Designing a minibinder for the UPF0311 protein WSK_2983

A surface that mixes exposed backbone, greasy side chains and charged groups poses an awkward chemical problem. A binder has to cover the nonpolar parts while replacing the hydrogen bonds that the polar parts once made with water. The site on UPF0311 protein WSK_2983, from Sphingomonadaceae, is such a surface, assembled from strands, loops rich in proline and glycine, and a little helix. All structures and binding effects described here were inferred by computation, and none was observed in an experiment.

The target sequence: MADTRHLFRIDVELGPMLDIGAVPAGHRRVIPITGGSFSGERLSGKVLPGGADWNLVRPDGTVYLWARYTLQADDGTLIMITNDGLQPGDPATMARILAGEPIDMSAWYAKTRPTFEVAGDKYAWLNQRIFVGSLLPAGPTAVSIDIEEML

The starting design, an 84-residue minibinder: MRLRRLRSRDGSRETIEVTNVDPADLEEIYRQTAIARNSVARRALEDLVEGREPGTVTFWYPGKDADGKKMLFAMSIRVRFERQ

Modelled complex:
């Protein structure tokens, strides 16, 4: 087993989906990111509005997640995050999410590999490490992402 | 504030009904519910309470069912205001 250390949990507030529709690569969707927060042992702060998840539903039903947005730590430091990954879909589970119903975790898989960009020395280690993320639905307009640092 | 718990028969959904809640009551709600771990839901609840607006905040939280299966359960916090 690889050793990991929890980085932080991001609670992301989402806007209404923008449904581009069928494109050559699959079904394109854009989900705006309108705010939120992140919290961890080493740093905490806010999710700034202005980003989105530009995801693609592939022909096999797998969602290729691809989000980019800005975090601001409590000390004012700005951090760019790019977070892409895979969510193999299950229509029954997605229907339960939309209905606000309980979800069987054995039917849920959404794993990502976030990368960060930050200036200065204080958080420079974010530029130098590999991270993995686990995405969970948190509410009708919210998702949560627990990010682990690979040690 | 008055707080009442309403559970579905299978225990998979829970509604917390809070009546005549004010900002001083929020810490008790955080202690008694899973909302403390969900900052988006917390902010939505705080907005209702501060604005004295009725409404419902729904969110998911992890847990296990009676057979030990890992689940995300749904919880709703329903805010009400009654004439005194």
């Amino acid at each position: 087993m690889a050793d990991t250390r929890h980085l932080f949990r991001i609670d992301v507030e989402l806007g209404p989906m923008l449904d581009i529709g069928a494109v050559p690569a699959g079904h394109r969707r854009v989900i705006p990111i309108t705010g939120g927060s992140f919290s961890g042992e080493r740093l905490s702060g806010k999710v700034l509005p202005g980003g989105a998840d530009w995801n693609l539903v592939r022909p096999d039903g797998t969602v290729y997640l691809w989000a980019r947005y800005t975090l601001q730590a409590d000390d004012g430091t700005l951090i760019m995050i790019t977070n892409d990954g895979l969510q193999p879909g299950d229509p029954a589970t997605m229907a339960r999410i939309l209905a606000g119903e309980p979800i069987d975790m054995s039917a849920w898989y959404a794993k990502t590999r976030p990368t960060f960009e930050v200036a200065g020395d204080k958080y420079a280690w974010l530029n130098q490490r590999i991270f993995v993320g686990s995405l969970l639905p948190a509410g009708p307009t919210a998702v949560s992402i627990d990010i682990e640092e690979m040690l | 504030m008055r707080l009442r718990r309403l559970r579905s028969r299978d225990g998979s959904r829970e509604t917390i009904e809070v009546t005549n809640v004010d900002p001083a009551d929020l810490e008790e709600i955080y202690r008694q519910t899973a909302i403390a771990r969900n900052s988006v839901a917390r902010r939505a609840l705080e907005d209702l309470v501060e604005g004295r607006e009725p409404g419902t905040v729904t969110f998911w939280y992890p847990g296990k069912d009676a057979d030990g299966k890992k689940m995300l359960f749904a919880m709703s916090i329903r805010v009400r205001f009654e004439r005194q």

In the starting model, the binder's fourth strand, from K69 to L72, lay along the target loop from I103 to M105. W60, on the binder's third strand, sat between that loop and the target segment around A138. The binder's second helix met the target strand carrying D11 and E13, and binder residues S12 and R13 rested against target P102. Each mutant was made from the working design, meaning the best one so far, and compared with it. Substitutions always refer to the binder.

The first mutant, V40→K in the second helix, scored below the starting design. The valine had packed against target D11, E13 and A142, whereas the lysine mutant could not be placed on the target with confidence. A positive charge beside two acids looks attractive, but a long, flexible lysine may be a poor replacement for a compact side chain that fits against them. The valine stayed.

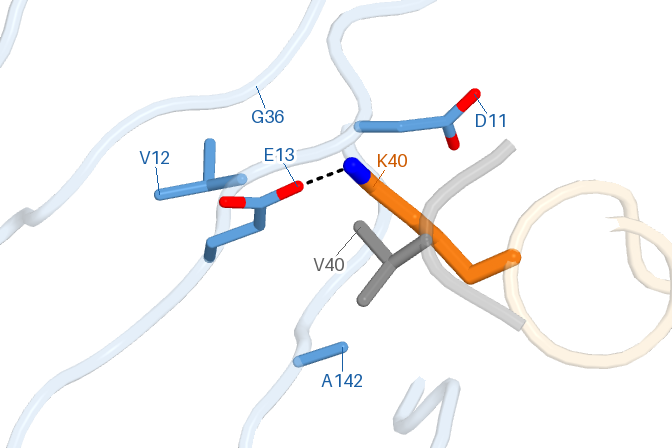
V40→K near target D11, V12, E13 and A142, with the old side chain in gray, the new one in orange and target residues in blue. These views use one predicted model apiece and draw its polar contacts as dashes; the text counts only contacts that most of the models share.

Two loop substitutions together, S12→M and R37→Q, also ranked worse. S12 had rested on target P102, and R37 had made a backbone hydrogen bond to target R9. The mutant yielded no reliable model of the complex, so the damage could not be traced to either position, and both substitutions were dropped.

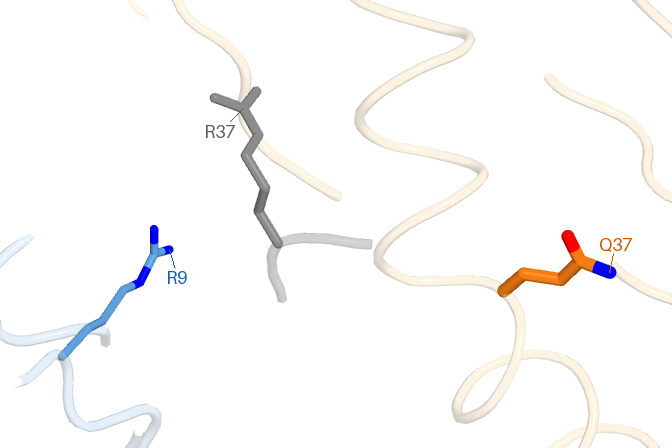
R37→Q beside target R9, with the mutant laid onto the earlier design's pose.

With W60→F, in the third strand, the modelled interface improved greatly. Like tryptophan, phenylalanine packed on target I97, G100, I103, P137, A138 and G139, and the backbone hydrogen bond to A138 survived. It gave up a contact with target P140 and a hydrogen bond to the backbone of target E101. Nearby, however, binder T58 now reached target G100, and binder A74 reached target P102. The smaller ring probably filled the hollow while letting the surrounding sheet settle closer. This mutant became the working design.

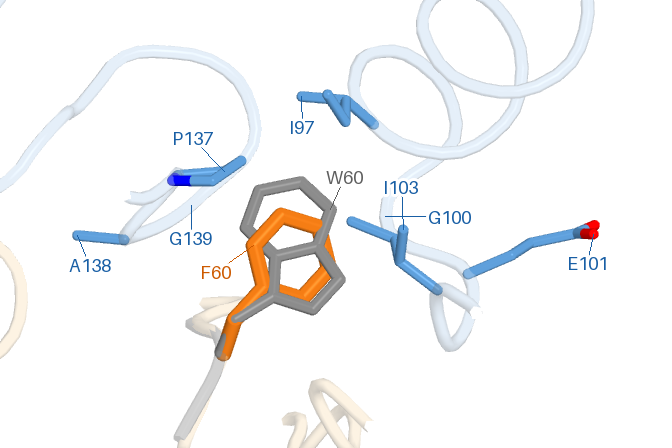
W60→F among target I97, G100, E101, I103, P137, A138 and G139.

F60→L underperformed the new working design in silico. Leucine held the backbone bond to target A138 but no longer reached target I103 or P137. A salt bridge between binder R43 and target E13, present at the start and absent from the working design, reappeared without making up the difference. The hollow seemed to need the breadth of a ring, and phenylalanine was kept.

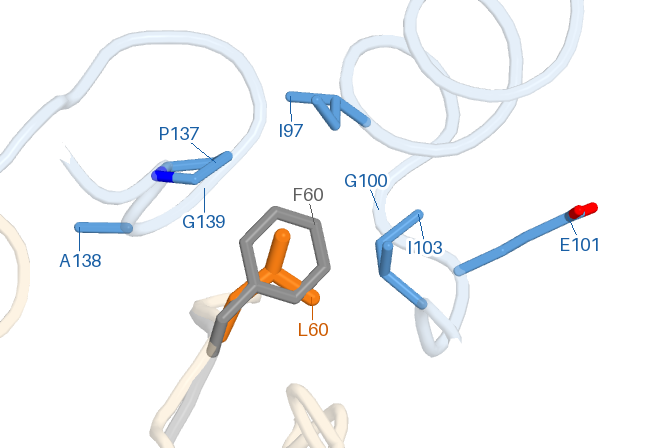
F60→L with target I97, I103, P137, A138 and their neighbors.

S12→F scored far below the working design. The binder loop still touched target P102, but binder A74 lost a contact with target E101. Aromatic rings often stack well on proline, yet here the added bulk may have propped the binder away from the target loop. The substitution was discarded.

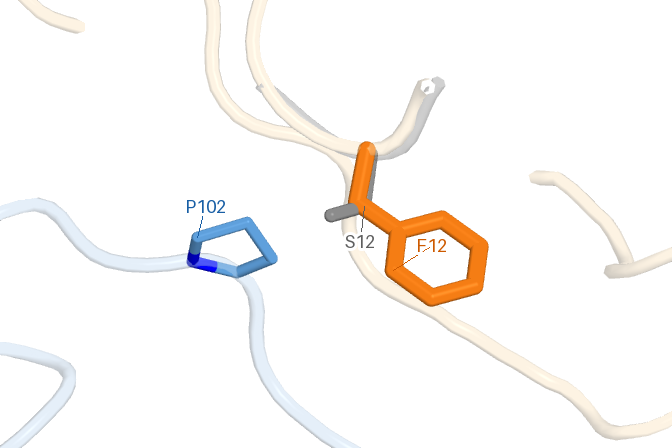
S12→F next to target P102.

The modelled interface deteriorated with K69→Q and K70→R, both in the fourth strand. Arginine kept the backbone hydrogen bond and packing that K70 had with target M105. Glutamine still packed on target D104, but offered a neutral hydrogen bond where lysine had made a salt bridge. The lost charge pair was the likelier cause, although the substitutions were not tested separately. Neither was retained.

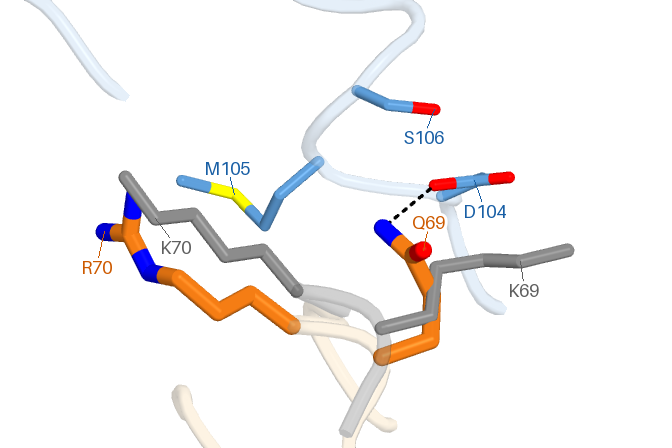
K69→Q and K70→R alongside target D104, M105 and S106.

On its own, S12→M ranked far worse. Where serine had sat against target P102, methionine left the complex without a dependable predicted arrangement. This substitution was therefore harmful even without R37→Q. Together with the phenylalanine result, it suggested that this loop position had little room for a large hydrophobic side chain, and serine remained.

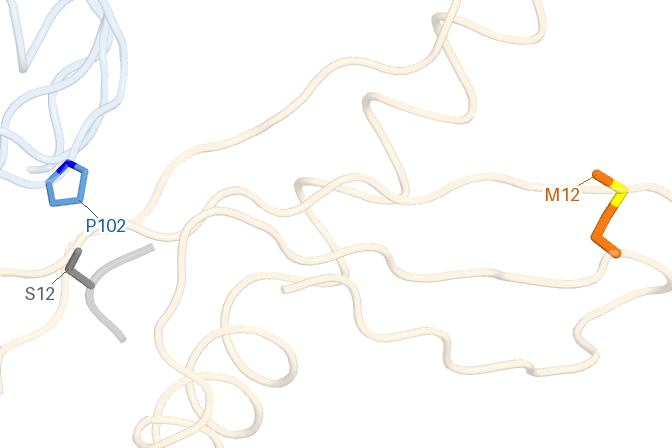
S12→M near target P102, with the mutant superimposed on the earlier design's pose.

The mutant combining D47→R and K70→P outperformed the working design in silico. Position 47, in the second helix, had no consistent target contact before or after. Proline at 70 preserved the packing and backbone hydrogen bond with target M105, which it can do by accepting the bond through its carbonyl. The salt bridge from binder R43 to target E13 also returned. Proline may have stiffened the strand in a useful shape, and the charge reversal may have freed R43 from an acid one helical turn away, but the gain could not be assigned to either. Both were carried forward in the new working design.

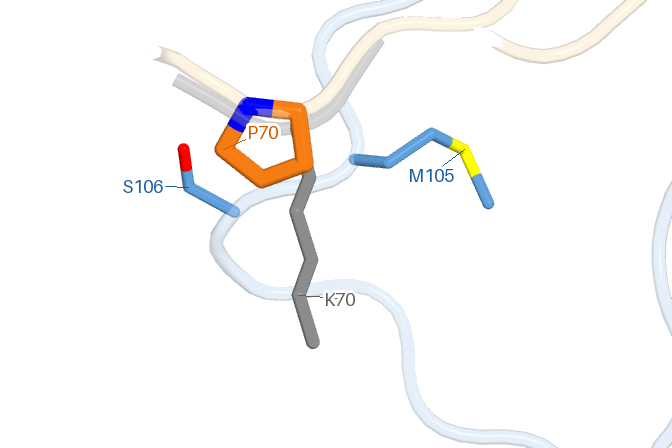
K70→P beside target M105 and S106.

F60→M scored below that design and was set aside. Methionine kept the backbone bond to target A138 but, like leucine, missed target I103 and P137. Binder S12 also lost touch with target P102. Being hydrophobic was apparently not enough at position 60, since a flexible chain did not cover the same surface as a flat ring.

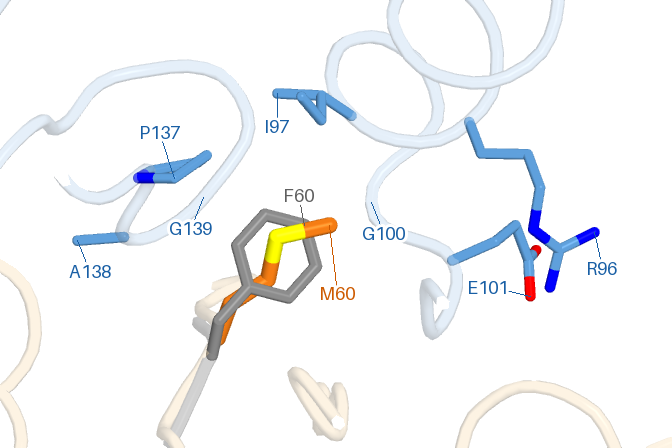
F60→M with target R96, I97, G100, E101, P137, A138 and G139.

R7→I, in the first strand, left the ranking essentially unchanged. Neither arginine nor isoleucine made lasting contact with the target, which fitted the indifference to so large a chemical change. The working design kept its arginine.

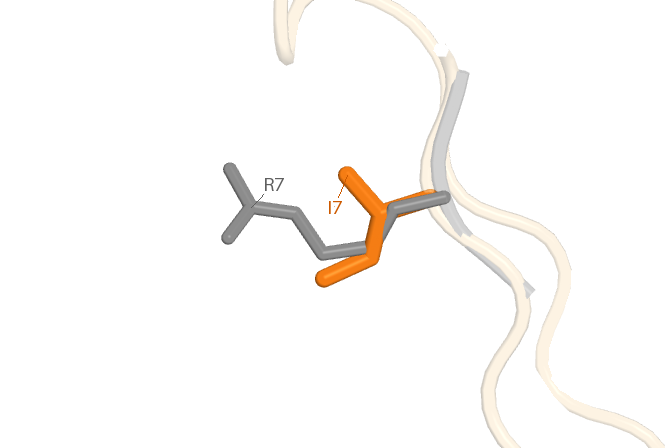
R7→I, with no target residue close enough to be drawn.

Pairing F59→V in the third strand with F73→Y in the fourth gave a mutant that ranked worse. F59 had grazed target A138 and G139, valine grazed only A138, and position 73 had no regular target contact in either form. The more visible changes lay around the second helix. Binder N38 traded its hydrogen bond to the backbone of target A138 for one to target S144, binder S39 gained a backbone bond to target D11, and binder V40 picked up target V12. The substitutions may have altered the binder's internal packing and shifted that helix. Both were rejected.

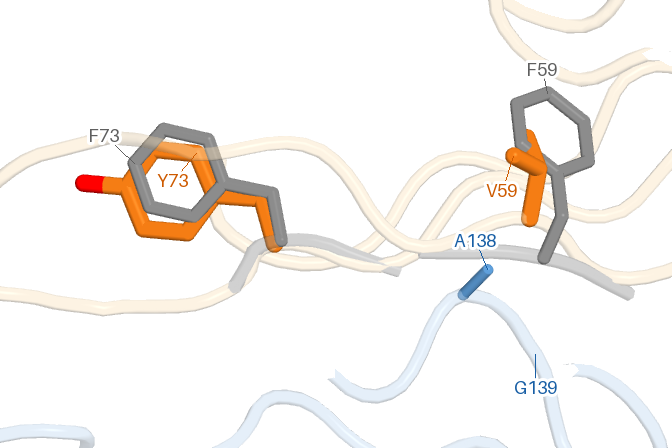
F59→V and F73→Y, shown with target A138 and G139.

With L72→E and A74→T in the fourth strand, the modelled interface deteriorated sharply, and no trustworthy docked structure emerged. L72 had made a backbone hydrogen bond with target I103 and packed on target I103, M105 and P137, while A74 had lain against target E101 and P102. Pushing a carboxylate into the leucine's greasy surroundings was the obvious suspect, since it would shed water with no positive partner to compensate. Threonine could have contributed too, and neither was kept.

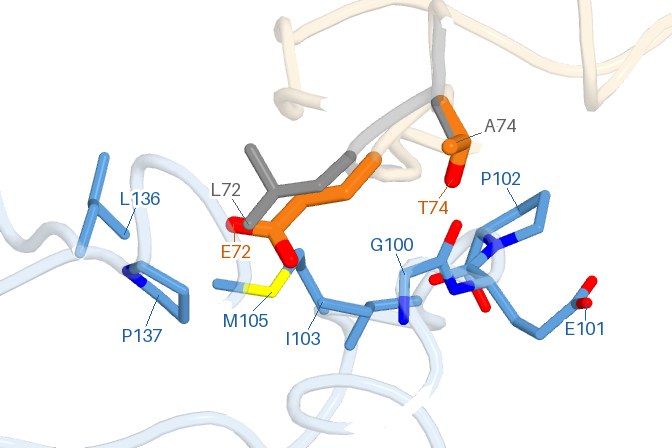
L72→E and A74→T near target E101, P102, I103, M105 and P137, with the mutant laid onto the earlier design's pose.

Y30→F with E82→P scored about level with the working design. Position 30 in the first helix and position 82 near the C terminus were both out of regular contact with the target, before and after. Removing a hydroxyl and restricting the tail brought no predicted benefit, so the working design stood.

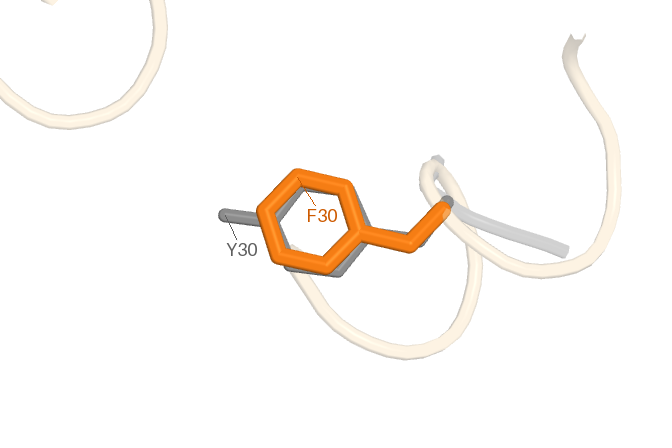
Y30→F, with no target residue near enough to appear.

T58→V and A74→V, on the third and fourth strands, together ranked about the same as well. Valine at 58 kept target P140 but lost target G100, while valine at 74 added G100 to its contacts with target E101 and P102. Binder R13 gained packing on target E101, and binder S39 on target D11. This edge of the interface seemed to tolerate small nonpolar side chains, but the new contacts brought no net gain and the pair was not adopted.

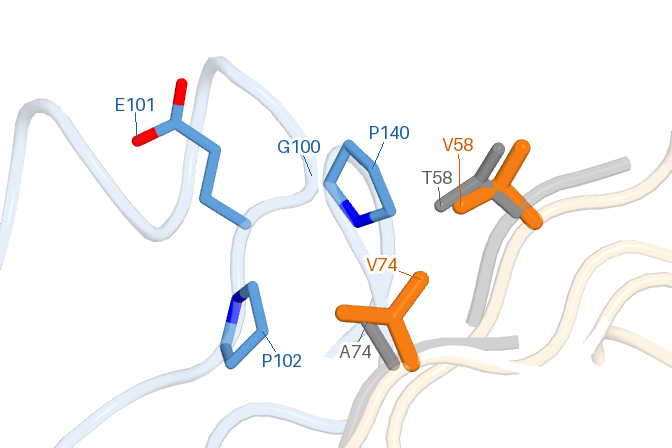
T58→V and A74→V with target G100, E101, P102 and P140.

V40→A combined with F60→W underperformed by a wide margin in silico. Alanine only brushed target E13, T141 and A142, where valine had packed on target D11, E13 and A142. Tryptophan recovered its hydrogen bond to the backbone of target E101, but binder T58 came away from target G100, undoing a contact gained with phenylalanine. That agreed with the earlier comparison of the two rings, though thinner packing at 40 may have added to the loss. Both were discarded.

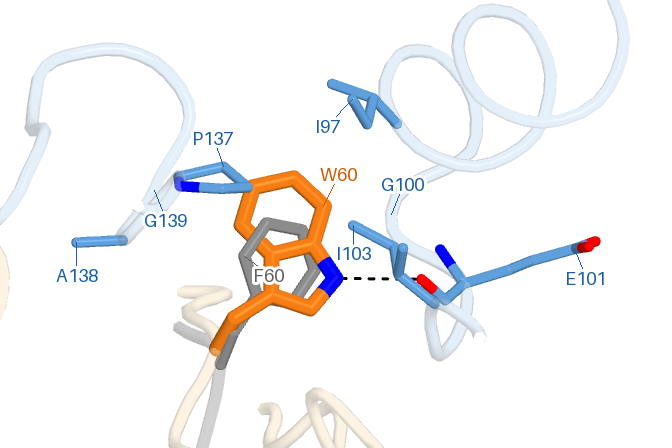
F60→W among target I97, G100, E101, I103, P137, A138 and G139.

F73→Y alone scored below the working design. Phenylalanine had made no sustained target contact, and tyrosine only skimmed target P102, so the contacts did not explain the result. The hydroxyl may have been unwelcome in the binder's own packing, and it could account for some of the earlier loss with F59→V. Phenylalanine stayed.

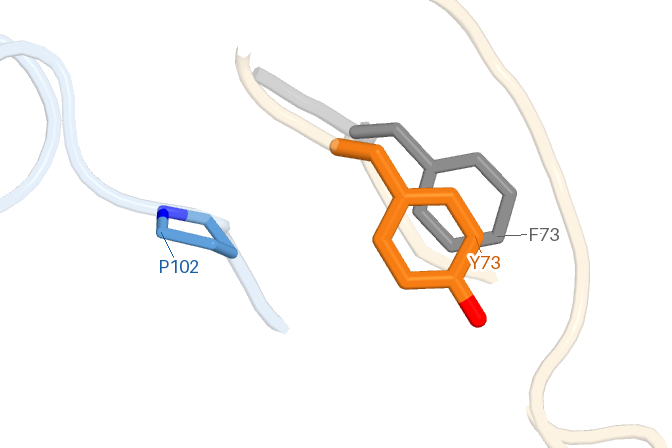
F73→Y near target P102.

The mutant carrying V40→I and F60→L ranked far worse. Isoleucine kept the valine's partners and added target V12, but leucine lost target I97, I103 and P137. Binder R13 left target P102, and the salt bridge from binder R43 to target E13 broke. Leucine had already been unfavorable alone, and a larger residue at 40 did not rescue it, though the isoleucine's own effect remained unknown. Neither went forward.

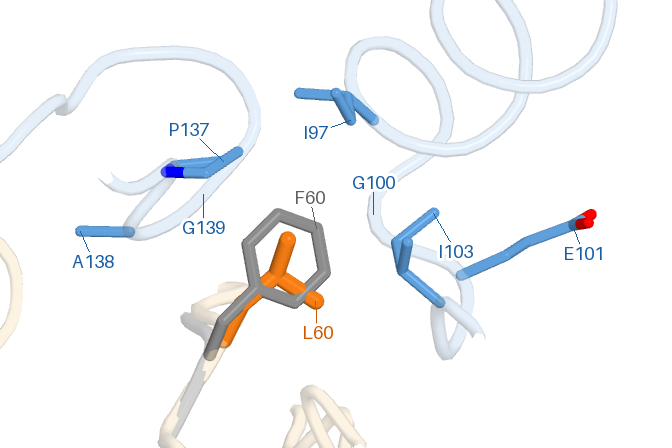
F60→L beside target I97, I103, P137 and the adjoining residues.

T19→E, in the second strand, made no appreciable difference to the ranking. Neither side chain engaged the target consistently, so the added negative charge had no evident partner there to attract or repel. The threonine was left in place.

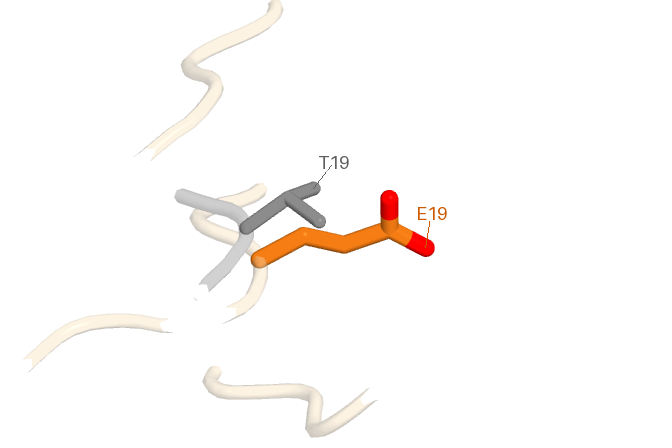
T19→E, with no target residue within drawing distance.

The modelled interface deteriorated when T58→M was combined with L72→I. Methionine kept target P140 and exchanged target G100 for L98. Isoleucine preserved the leucine's backbone bond and packing and added target W108. Meanwhile binder F60 lost target G100 and I103 and gained L98 and P140, and binder R13 moved from target P102 to G100. The longer side chain at 58, the different branching at 72, or both, apparently disturbed the fit of the target loop around the phenylalanine. The pair was dropped.

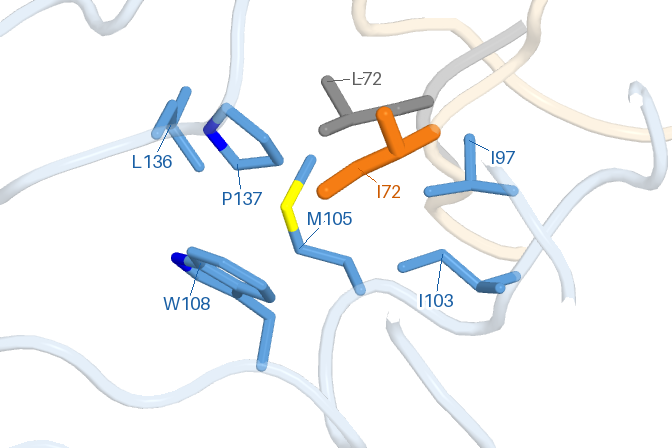
L72→I with target I97, I103, M105, W108, L136 and P137.

The best design overall carried W60→F, D47→R and K70→P. It ranked far better than the starting design, and its interface was predicted with confidence.

Its sequence: MRLRRLRSRDGSRETIEVTNVDPADLEEIYRQTAIARNSVARRALERLVEGREPGTVTFFYPGKDADGKPMLFAMSIRVRFERQ

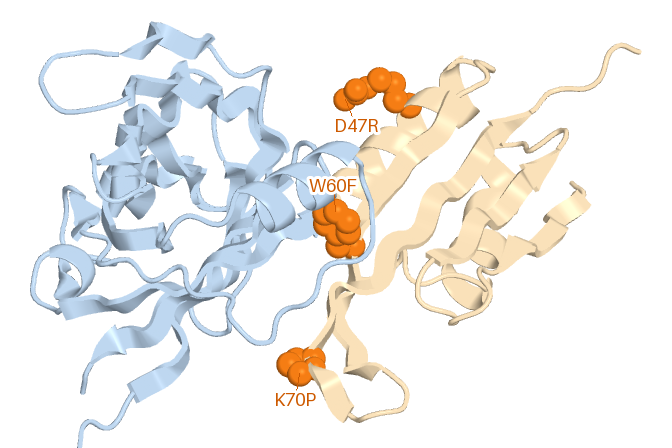
The final complex, with the target in pale blue, the binder in pale orange and side chains that differ from the start as orange spheres.

For this target, the predictions favored a hydrophobic center held in place by backbone hydrogen bonds. Binder position 60 did best with phenylalanine, spanning target I97, I103 and P137 while its backbone bonded to target A138. Leucine and methionine covered too little, and tryptophan appeared too bulky despite its extra hydrogen bond. Beside it, the favored fourth strand paired with the backbone of target I103 and M105, with leucine at 72 on the greasy patch, proline accepted at 70, and lysine at 69 facing target D104.

Around that center, the models favored compact side chains: serine at binder position 12 against target P102, valine at 40 against target D11, E13 and A142, and small residues at 58 and 74. Binder N38, S39 and R43 supplied polar partners for the target's A138 backbone, D11 and E13, respectively. The predictions argued against large hydrophobic residues at 12, lysine at 40 and tyrosine at 73 and, less certainly because they were tested in pairs, against an acid at 72 or the loss of positive charge at 69. New contacts alone were a poor guide, since several mutants gained them while loosening the modelled fit around position 60.